The target is a YhzD-like protein from Laceyella.

Target sequence: MYHMTVYSENGEVLIDQAVEAATDAAAKQEAHRLLQEKGYETKPHRVFHRTGRLVMFKPHQFDTKTSKATI

Starting nanobody, numbered sequentially along the chain: QVQLQESGGGLVQAGGSLRLSCAVSGSTSNIATTGWYRQAPGKQREFVASIFTDGFLRYRDSVKGRFTISRDNAKNTVYLQMNSLKPEDTAVYYCNADVVDFRTGSAEEQYWGQGTQVTVSS

Modelled complex:
């Protein structure tokens, strides 16, 4: 069981839902599909396994040291 | 590789406080989160708190309001301030880091410290 959250730039929650998948790879694929469907690919988002393990992460744009999206 | 070293565990009375530290070294530029898990004897390891590179904080519900995670970037150290401790907080606390490929947003690896014992007596 995985969980996905997507945020606006102001930190408001746009998506907060379970992602049903058997593997990290399947969870990434389903999360990517949901992002594309909603047009949220560039918004901050996180996908977690139920144990807390991070699976996908896109930070807010203000973290310029680690963000590739601003280059 | 990422190296994580915990410190600050110990024995404390219920209602007391401890601060755990996690010194982070090695190849740190791809770390997406640094945080804390805990494991009591006979139980599964459980998430406690984490801090993201963009400053976002995440807490297990049962510790919200009592525990505070923070980071000192100059020292590459993450802290867990634990207040109002209860006997059920007794566990080995592990520092953890999740590494991400920021081009794809995909998680790659997790790294773990050796753990520090926290014991809360009644």
């Amino acid at each position: 069981m995985y969980h996905m959250t997507v945020y606006s730039e102001n930190g408001e929650v746009l998506i907060d839902q379970a992602v049903e998948a058997a593997t990290d790879a399947a969870a990434k694929q389903e999360a990517h599909r949901l992002l594309q469907e909603k047009g949220y690919e560039t918004k901050p988002h996180r996908v977690f396994h139920r144990t807390g393990r991070l699976v996908m992460f896109k930070p807010h744009q203000f973290d310029t040291k680690t963000s590739k999206a601003t280059i | 590789q990422v190296q994580l070293q915990e410190s600050g565990g110990g024995l404390v009375q219920a209602g007391g406080s401890l601060r755990l530290s996690c010194a982070v070294s090695g190849s740190t530029s791809n770390i997406a989160t640094t945080g804390w898990y805990r494991q009591a004897p006979g139980k599964q390891r459980e998430f406690v708190a984490s801090i993201f590179t963009d400053g976002f904080l995440r807490y297990r519900d049962s510790v919200k309001g009592r525990f505070t995670i923070s980071r000192d970037n100059a020292k590459n150290t993450v802290y867990l301030q634990m207040n109002s401790l209860k006997p059920e907080d007794t566990a080995v606390y592990y520092c953890n880091a999740d590494v991400v490929d920021f081009r794809t947003g995909s998680a790659e690896e997790q790294y773990w410290g050796q753990g520090t014992q926290v014991t809360v007596s009644s």

All structures and binding effects here are computed estimates, which only experiments could confirm.

Q: How does the G105N mutant compare in predicted affinity with the incumbent, the best design so far and at present the starting nanobody?

A: It matches closely and is not kept. In CDR3, Asn105 preserves glycine's backbone hydrogen bond to the target's strand residue Phe57 and adds contact with Phe57 and Lys58. However, the pose shifts and binder Asp98 loses its hydrogen bond to the backbone of target Leu54, perhaps cancelling the gain.

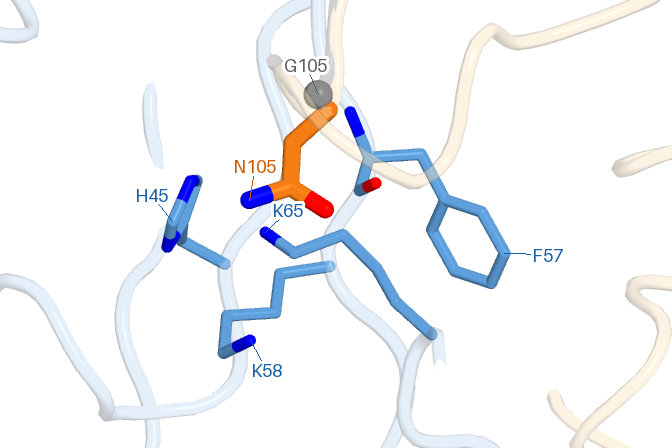
G105N near target Phe57 and Lys58, with the old side chain gray, the new one orange and target residues blue. Throughout, dashed lines are the polar contacts of just the one model drawn; only those that persist from model to model count as bonds in the text.

Q: Could T53V cost the binder some of its grip?

A: No, the predicted grip stays about as before, and the incumbent stands. Thr53 in CDR2 only grazes target Phe57, Asp63 and Thr66. Valine trades the hydroxyl for a methyl and settles against Phe57, a sensible nonpolar pairing that brings no clear benefit alone.

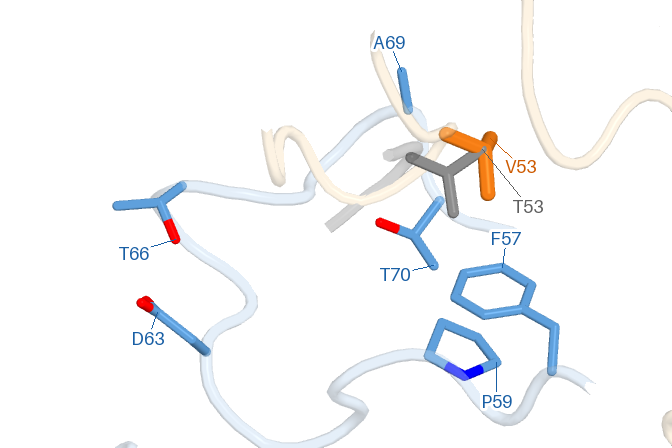
T53V among target Phe57, Pro59, Asp63 and Thr66.

Q: Do S29R, A32P, F52W and G105I together damage binding?

A: They do; predicted binding suffers badly, and no reliable pose emerges. In the incumbent, CDR1's Ser29 has no steady partner, Ala32 touches target Phe57, and CDR2's Phe52 lies against target Arg46, Phe48, Leu54 and Phe57. Tryptophan may crowd that site, or proline and isoleucine may strain their loops, but the effects cannot be separated.

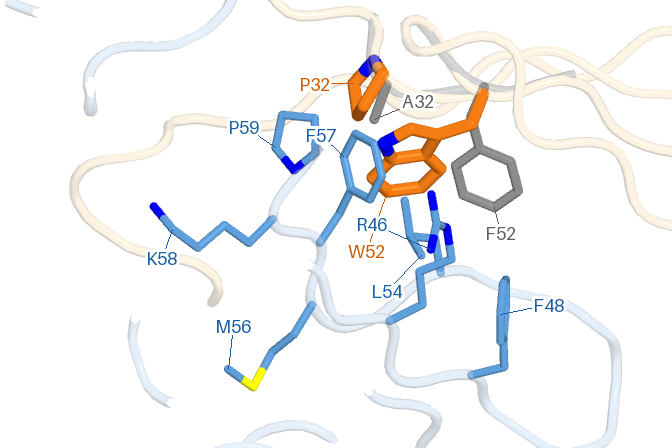
F52W and A32P laid onto the earlier pose, near target Arg46, Phe48, Leu54 and Phe57.

Q: How does a mutant with T53R, D54G, R58P and G105V compare with the incumbent?

A: It falls short in predicted affinity, and its placement is uncertain. Binder Asp54 had formed a salt bridge with target Arg46, touched Phe57 and Pro59, and hydrogen-bonded to the His60 backbone, while binder Arg58 lay against target Phe48. Losing these CDR2 side chains could explain the decline, though the other substitutions may contribute.

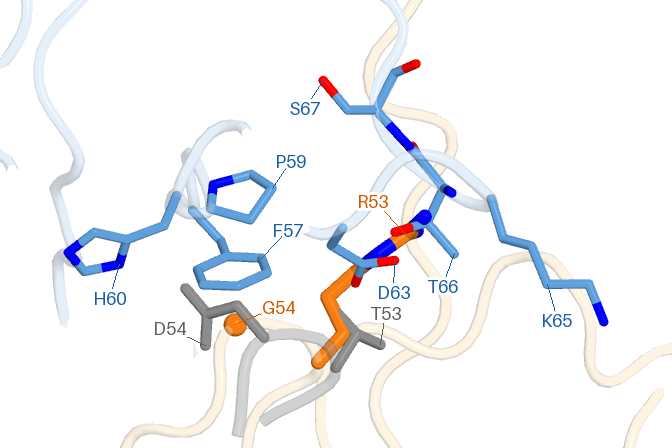
D54G and T53R laid onto the earlier pose, near target Phe57, Pro59, His60 and Asp63.

Q: Might T53V, D98E, V99T and G105N loosen the binder's hold?

A: No, the predicted hold tightens, and this mutant becomes the incumbent with all four substitutions. Val53 meets target Phe57, and Asn105 touches Phe57 and Lys58 while keeping its backbone bond. In CDR3, Glu98 retains the hydrogen bond to the target's Leu54 backbone, and position 99 still has no steady partner. Binder Val100 gains contact with target Phe57 and binder Ala107 with target Leu54, although binder Phe52 leaves target Arg46.

The longer glutamate may preserve the bond that was lost with G105N alone. That is an inference: T53V and G105N were each neutral separately, and no single substitution can be credited.

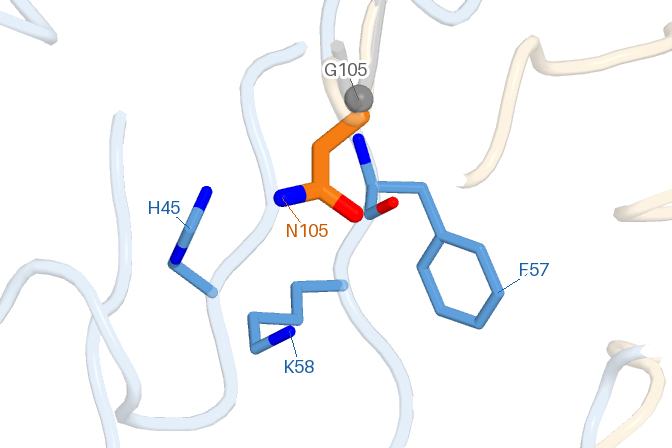
G105N beside target His45, Phe57 and Lys58.

Q: Assess whether F52R, F56I, F102W and N105K harm binding.

A: They do, severely, in a prediction that yields no dependable pose. Three binder phenylalanines change at once: Phe52 against target Phe48, Leu54 and Phe57, Phe56 against target Arg46, and Phe102 against target Phe57 and Pro59. Putting a charge into the first, largely nonpolar site is one plausible cause among several.

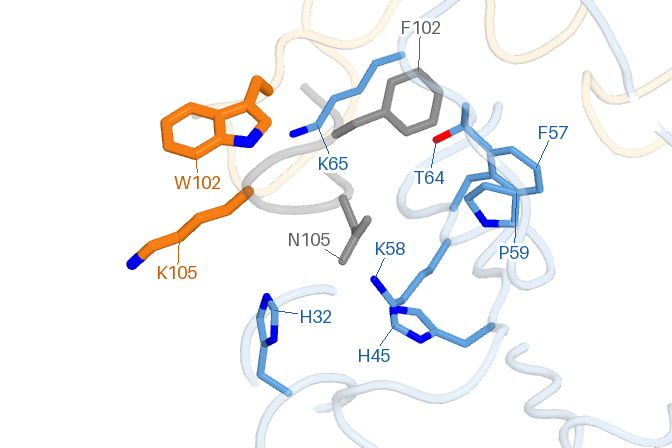
N105K and F102W laid onto the earlier pose, near target Phe57, Lys58 and Pro59.

Q: Where does the combination A32D, T33E, F102Y and N105S stand against the incumbent?

A: It is predicted to bind far more weakly and cannot be placed with confidence. Binder Ala32 had touched target Phe57, and Thr33 had brushed target Leu54. Adjacent carboxylates probably suit these greasy neighbours poorly, but the CDR3 substitutions also alter side chains beside Phe57.

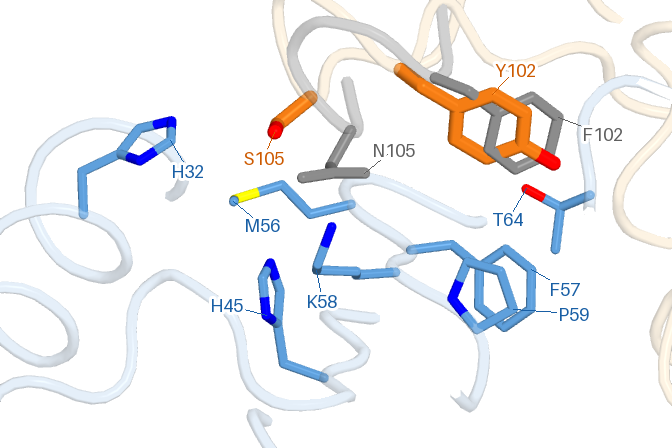
N105S and F102Y laid onto the earlier pose, near target Phe57, Lys58 and Pro59.

Q: Could V53L, R58A, F102L and T104G cost the binder some grip?

A: Yes, the predicted grip loosens greatly, leaving the pose unresolved. Alanine removes the long side chain of binder Arg58, which touched target Phe48 and hydrogen-bonded to the Gly52 backbone. The leucines reshape two contacts with target Phe57, whereas binder Thr104 only skimmed target His32. Any share of the blame is uncertain.

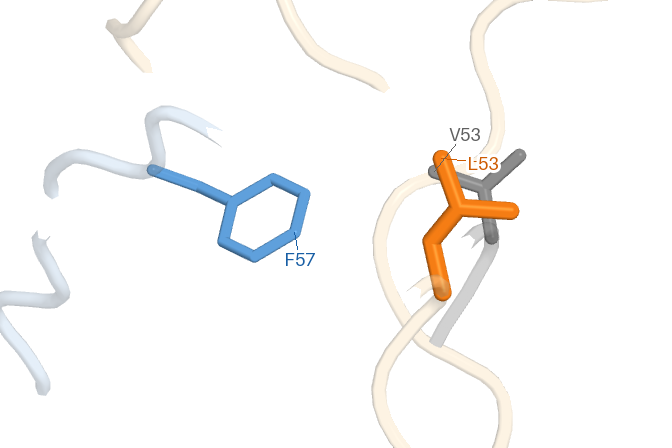
V53L beside target Phe57.

Q: Is binding damaged by A32R, R58K, F102Y and N105G?

A: It is; predicted binding drops steeply, with no trustworthy pose. Arginine puts bulk and charge where the binder's small Ala32 met target Phe57. Lys58 keeps the charge of binder Arg58 but not its flat guanidinium group, Tyr102 adds a hydroxyl, and Gly105 restores the starting residue. Arg32 looks the most disruptive, but is not tested alone.

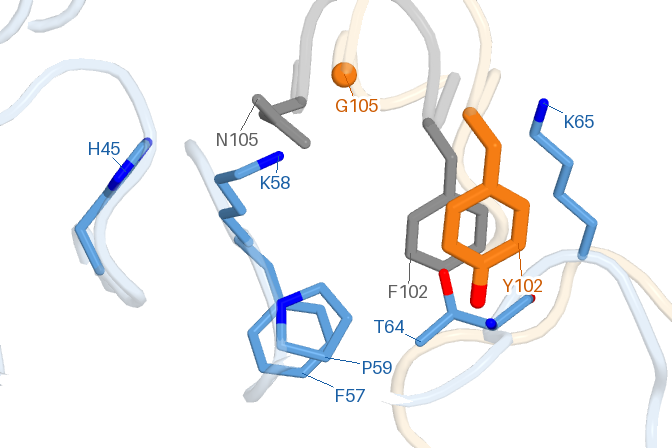
N105G and F102Y laid onto the earlier pose, near target Phe57, Lys58 and Pro59.

Q: How does a mutant carrying A32Y, F56L, S106D and A107P measure up?

A: It falls far short in the prediction, and its position on the target is unclear. Binder Ala107 had paired its backbone with the target's strand residue Val55, and proline lacks the amide hydrogen such pairing often needs. The other substitutions alter contacts with target Phe57, Arg46 and Lys28, so proline is only one suspect.

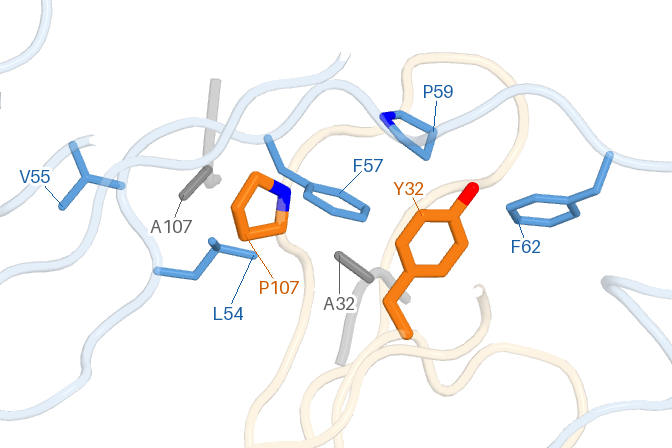
A107P and A32Y near target Leu54, Val55, Phe57 and Pro59.

Q: Could T34V weaken the binder's grip?

A: No, the predicted grip is about the same, and the substitution is not kept. Thr34 in CDR1 has no steady partner, while valine touches the target's last residue, Ile71. Binder Thr28 and Arg71 also reach that residue, and binder Val53 reaches target Ala69. Contacts with a possibly mobile chain end may be worth little.

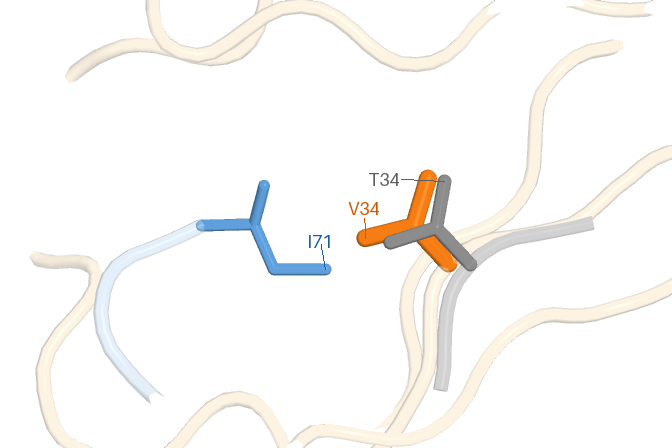
T34V beside target Ile71.

Q: Assess whether F56Y, R58K, T104W and A107K impair binding.

A: They do; predicted binding suffers greatly, and the binder adopts a different pose. Binder positions 56, 58 and 107 lose all steady contact, including the backbone pairing with target Val55. Trp104, replacing a threonine that grazed target His32, lies against target Thr5, Tyr7, Val13 and Asp16 and hydrogen-bonds to Asp16. This new patch apparently cannot replace what is lost.

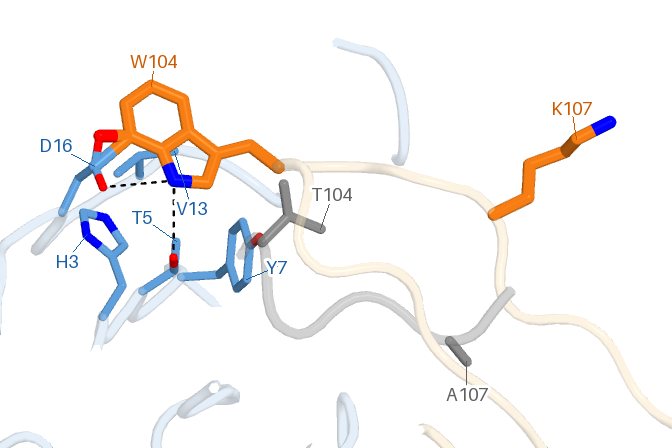
T104W and A107K, with the old binder laid onto the new pose, near target Thr5, Tyr7, Val13 and Asp16.

Q: How does the F52L mutant compare with the incumbent?

A: It outperforms it in predicted affinity and becomes the new incumbent. Binder Phe52 had touched target Phe48, Leu54 and Phe57. Leucine keeps both aromatic partners, gives up Leu54 and reaches target Arg46. A smaller, more flexible nonpolar side chain may fit among these strand residues better than a rigid ring.

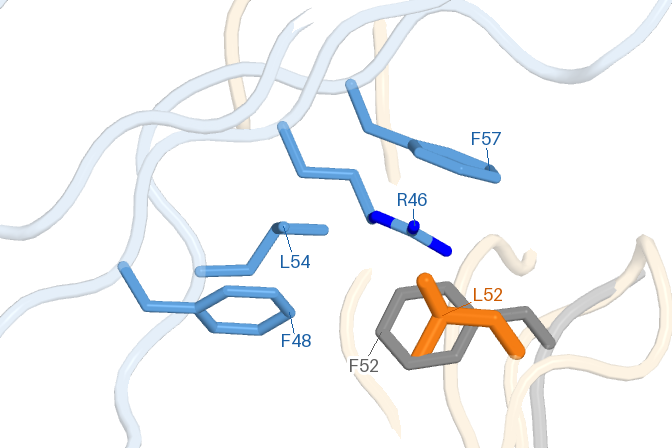
F52L among target Arg46, Phe48, Leu54 and Phe57.

Q: Might I31L, T104D, N105S and A107L cost the binder its hold?

A: Yes, the predicted hold is much weaker, and no convincing pose is found. Binder Ile31 and Thr104 had little or no target contact, but Asn105 and Ala107 had backbone bonds to target Phe57 and Val55. Shortening one side chain and enlarging the other may upset that pairing.

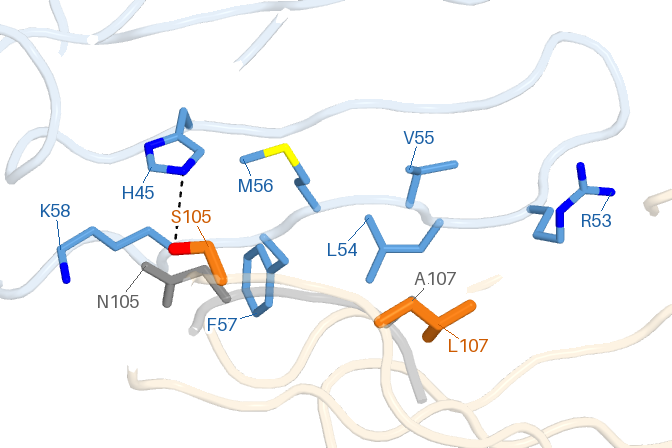
N105S and A107L near target Leu54, Val55, Phe57 and Lys58.

Q: Does A107I alone damage binding?

A: It does; predicted binding suffers badly. Like alanine, Ile107 touches target Leu54 and Val55 and keeps the backbone bond to Val55, but binder Phe102 loses contact with target Phe57. The contacts hardly explain so large a drop. Extra bulk may displace CDR3, which would be consistent with the mutants containing proline, lysine or leucine here.

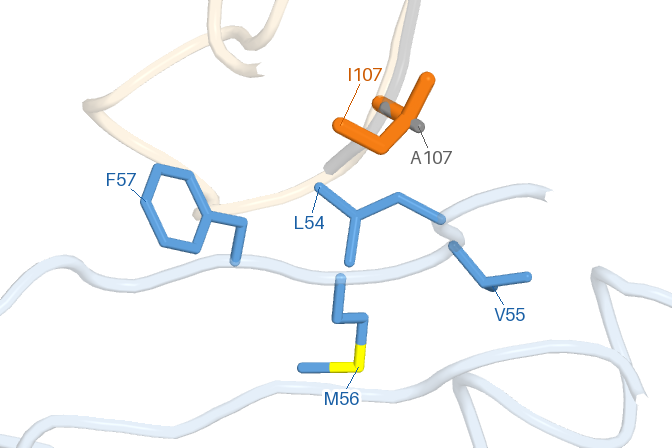
A107I beside target Leu54, Val55, Met56 and Phe57.

Q: How does the combination S29L, E98L, V100T and S106L fare against the incumbent?

A: It falls far below in predicted affinity, without a credible pose. Leucine cannot make the side-chain hydrogen bond that binder Glu98 offered the target's Leu54 backbone, and Thr100 puts a hydroxyl where valine met target Phe57. Binder Ser29 and Ser106 had little or no contact, although their replacements cannot be cleared.

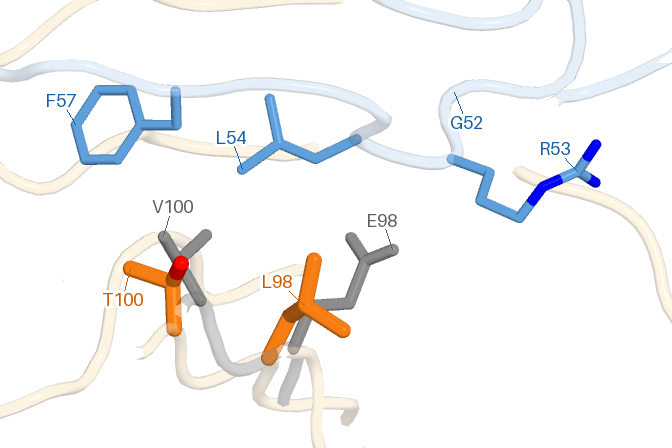
E98L and V100T near target Gly52, Arg53, Leu54 and Phe57.

Q: Could L52V cost the binder some grip?

A: Yes, the predicted grip loosens, so leucine stays. Valine still touches target Arg46 and Phe57 but no longer Phe48, which binder Thr33 now meets. Binder Asp54 also loses its contact with target Pro59 and its bond to the His60 backbone. The shorter side chain, branched next to the backbone, may change how CDR2 sits.

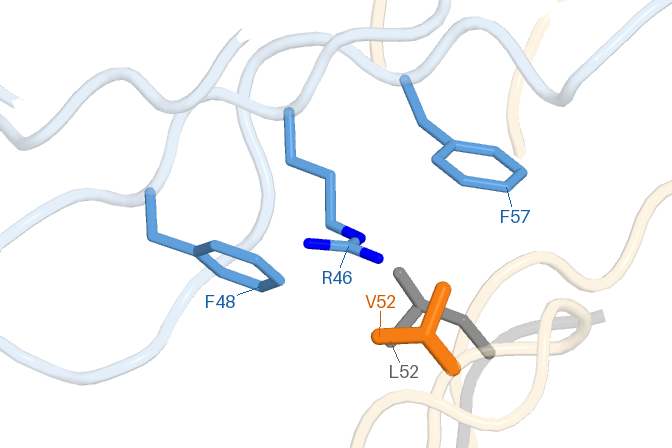
L52V among target Arg46, Phe48 and Phe57.

Q: Assess whether L52Q damages binding.

A: It doesn't; predicted binding is stable, and the incumbent remains. Glutamine also gives up target Phe48, but keeps Phe57 and hydrogen-bonds to Arg46. That bond may compensate for the lost nonpolar contact, suggesting that reach and fit matter here as well as hydrophobicity.

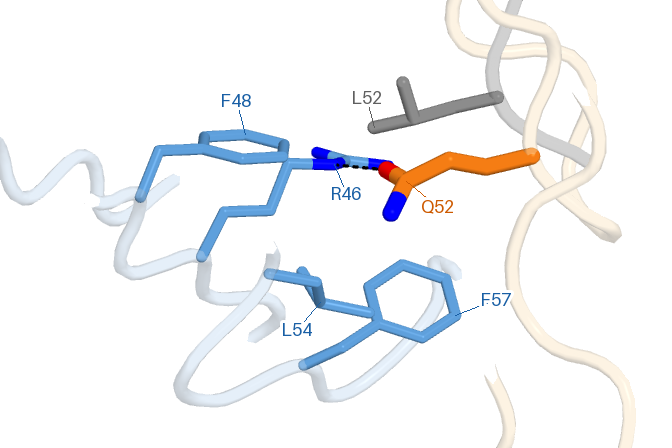
L52Q among target Arg46, Phe48, Leu54 and Phe57.

The best design overall carries F52L, T53V, D98E, V99T and G105N. It is predicted to bind far better than the starting nanobody, with moderate confidence in the modelled interface.

Final sequence: QVQLQESGGGLVQAGGSLRLSCAVSGSTSNIATTGWYRQAPGKQREFVASILVDGFLRYRDSVKGRFTISRDNAKNTVYLQMNSLKPEDTAVYYCNAETVDFRTNSAEEQYWGQGTQVTVSS

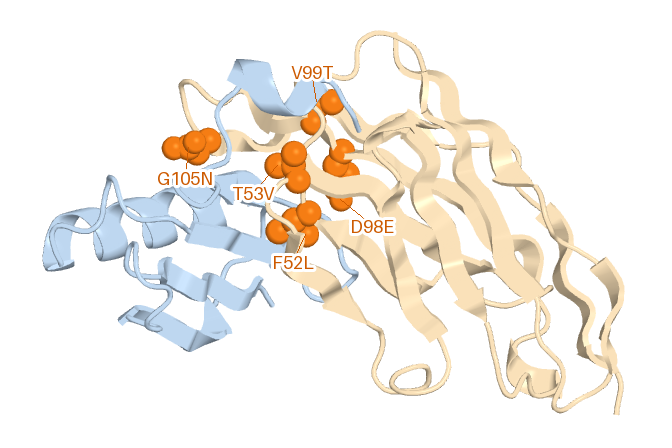
The final complex, with the target pale blue, the binder pale orange and side chains that differ from the start shown as orange spheres.

The predictions favor a binder that surrounds target Phe57 with mostly nonpolar side chains, here Ala32, Val53, Leu52, Val100 and Phe102. Position 52, which also faces target Arg46 and Phe48, does best with a flexible, medium-sized residue: leucine or glutamine rather than valine or phenylalanine. They also favor CDR3 backbone bonds from Asn105 to target Phe57 and from Ala107 to target Val55, with a small side chain at 107.

Around this core, the favored design keeps hydrogen-bonding side chains for the target's loop backbone: binder Glu98 for Leu54, Asp54 for His60, and Arg58 and framework Tyr37 for Gly52. Their individual worth is untested.

The clearest things to avoid are bulk at binder position 107 and a short, branched residue at 52. Charge or bulk at 32 and replacement of Arg58 or Phe102 also accompany predicted losses, though only in combinations. Added contacts with the target's chain end bring no predicted gain.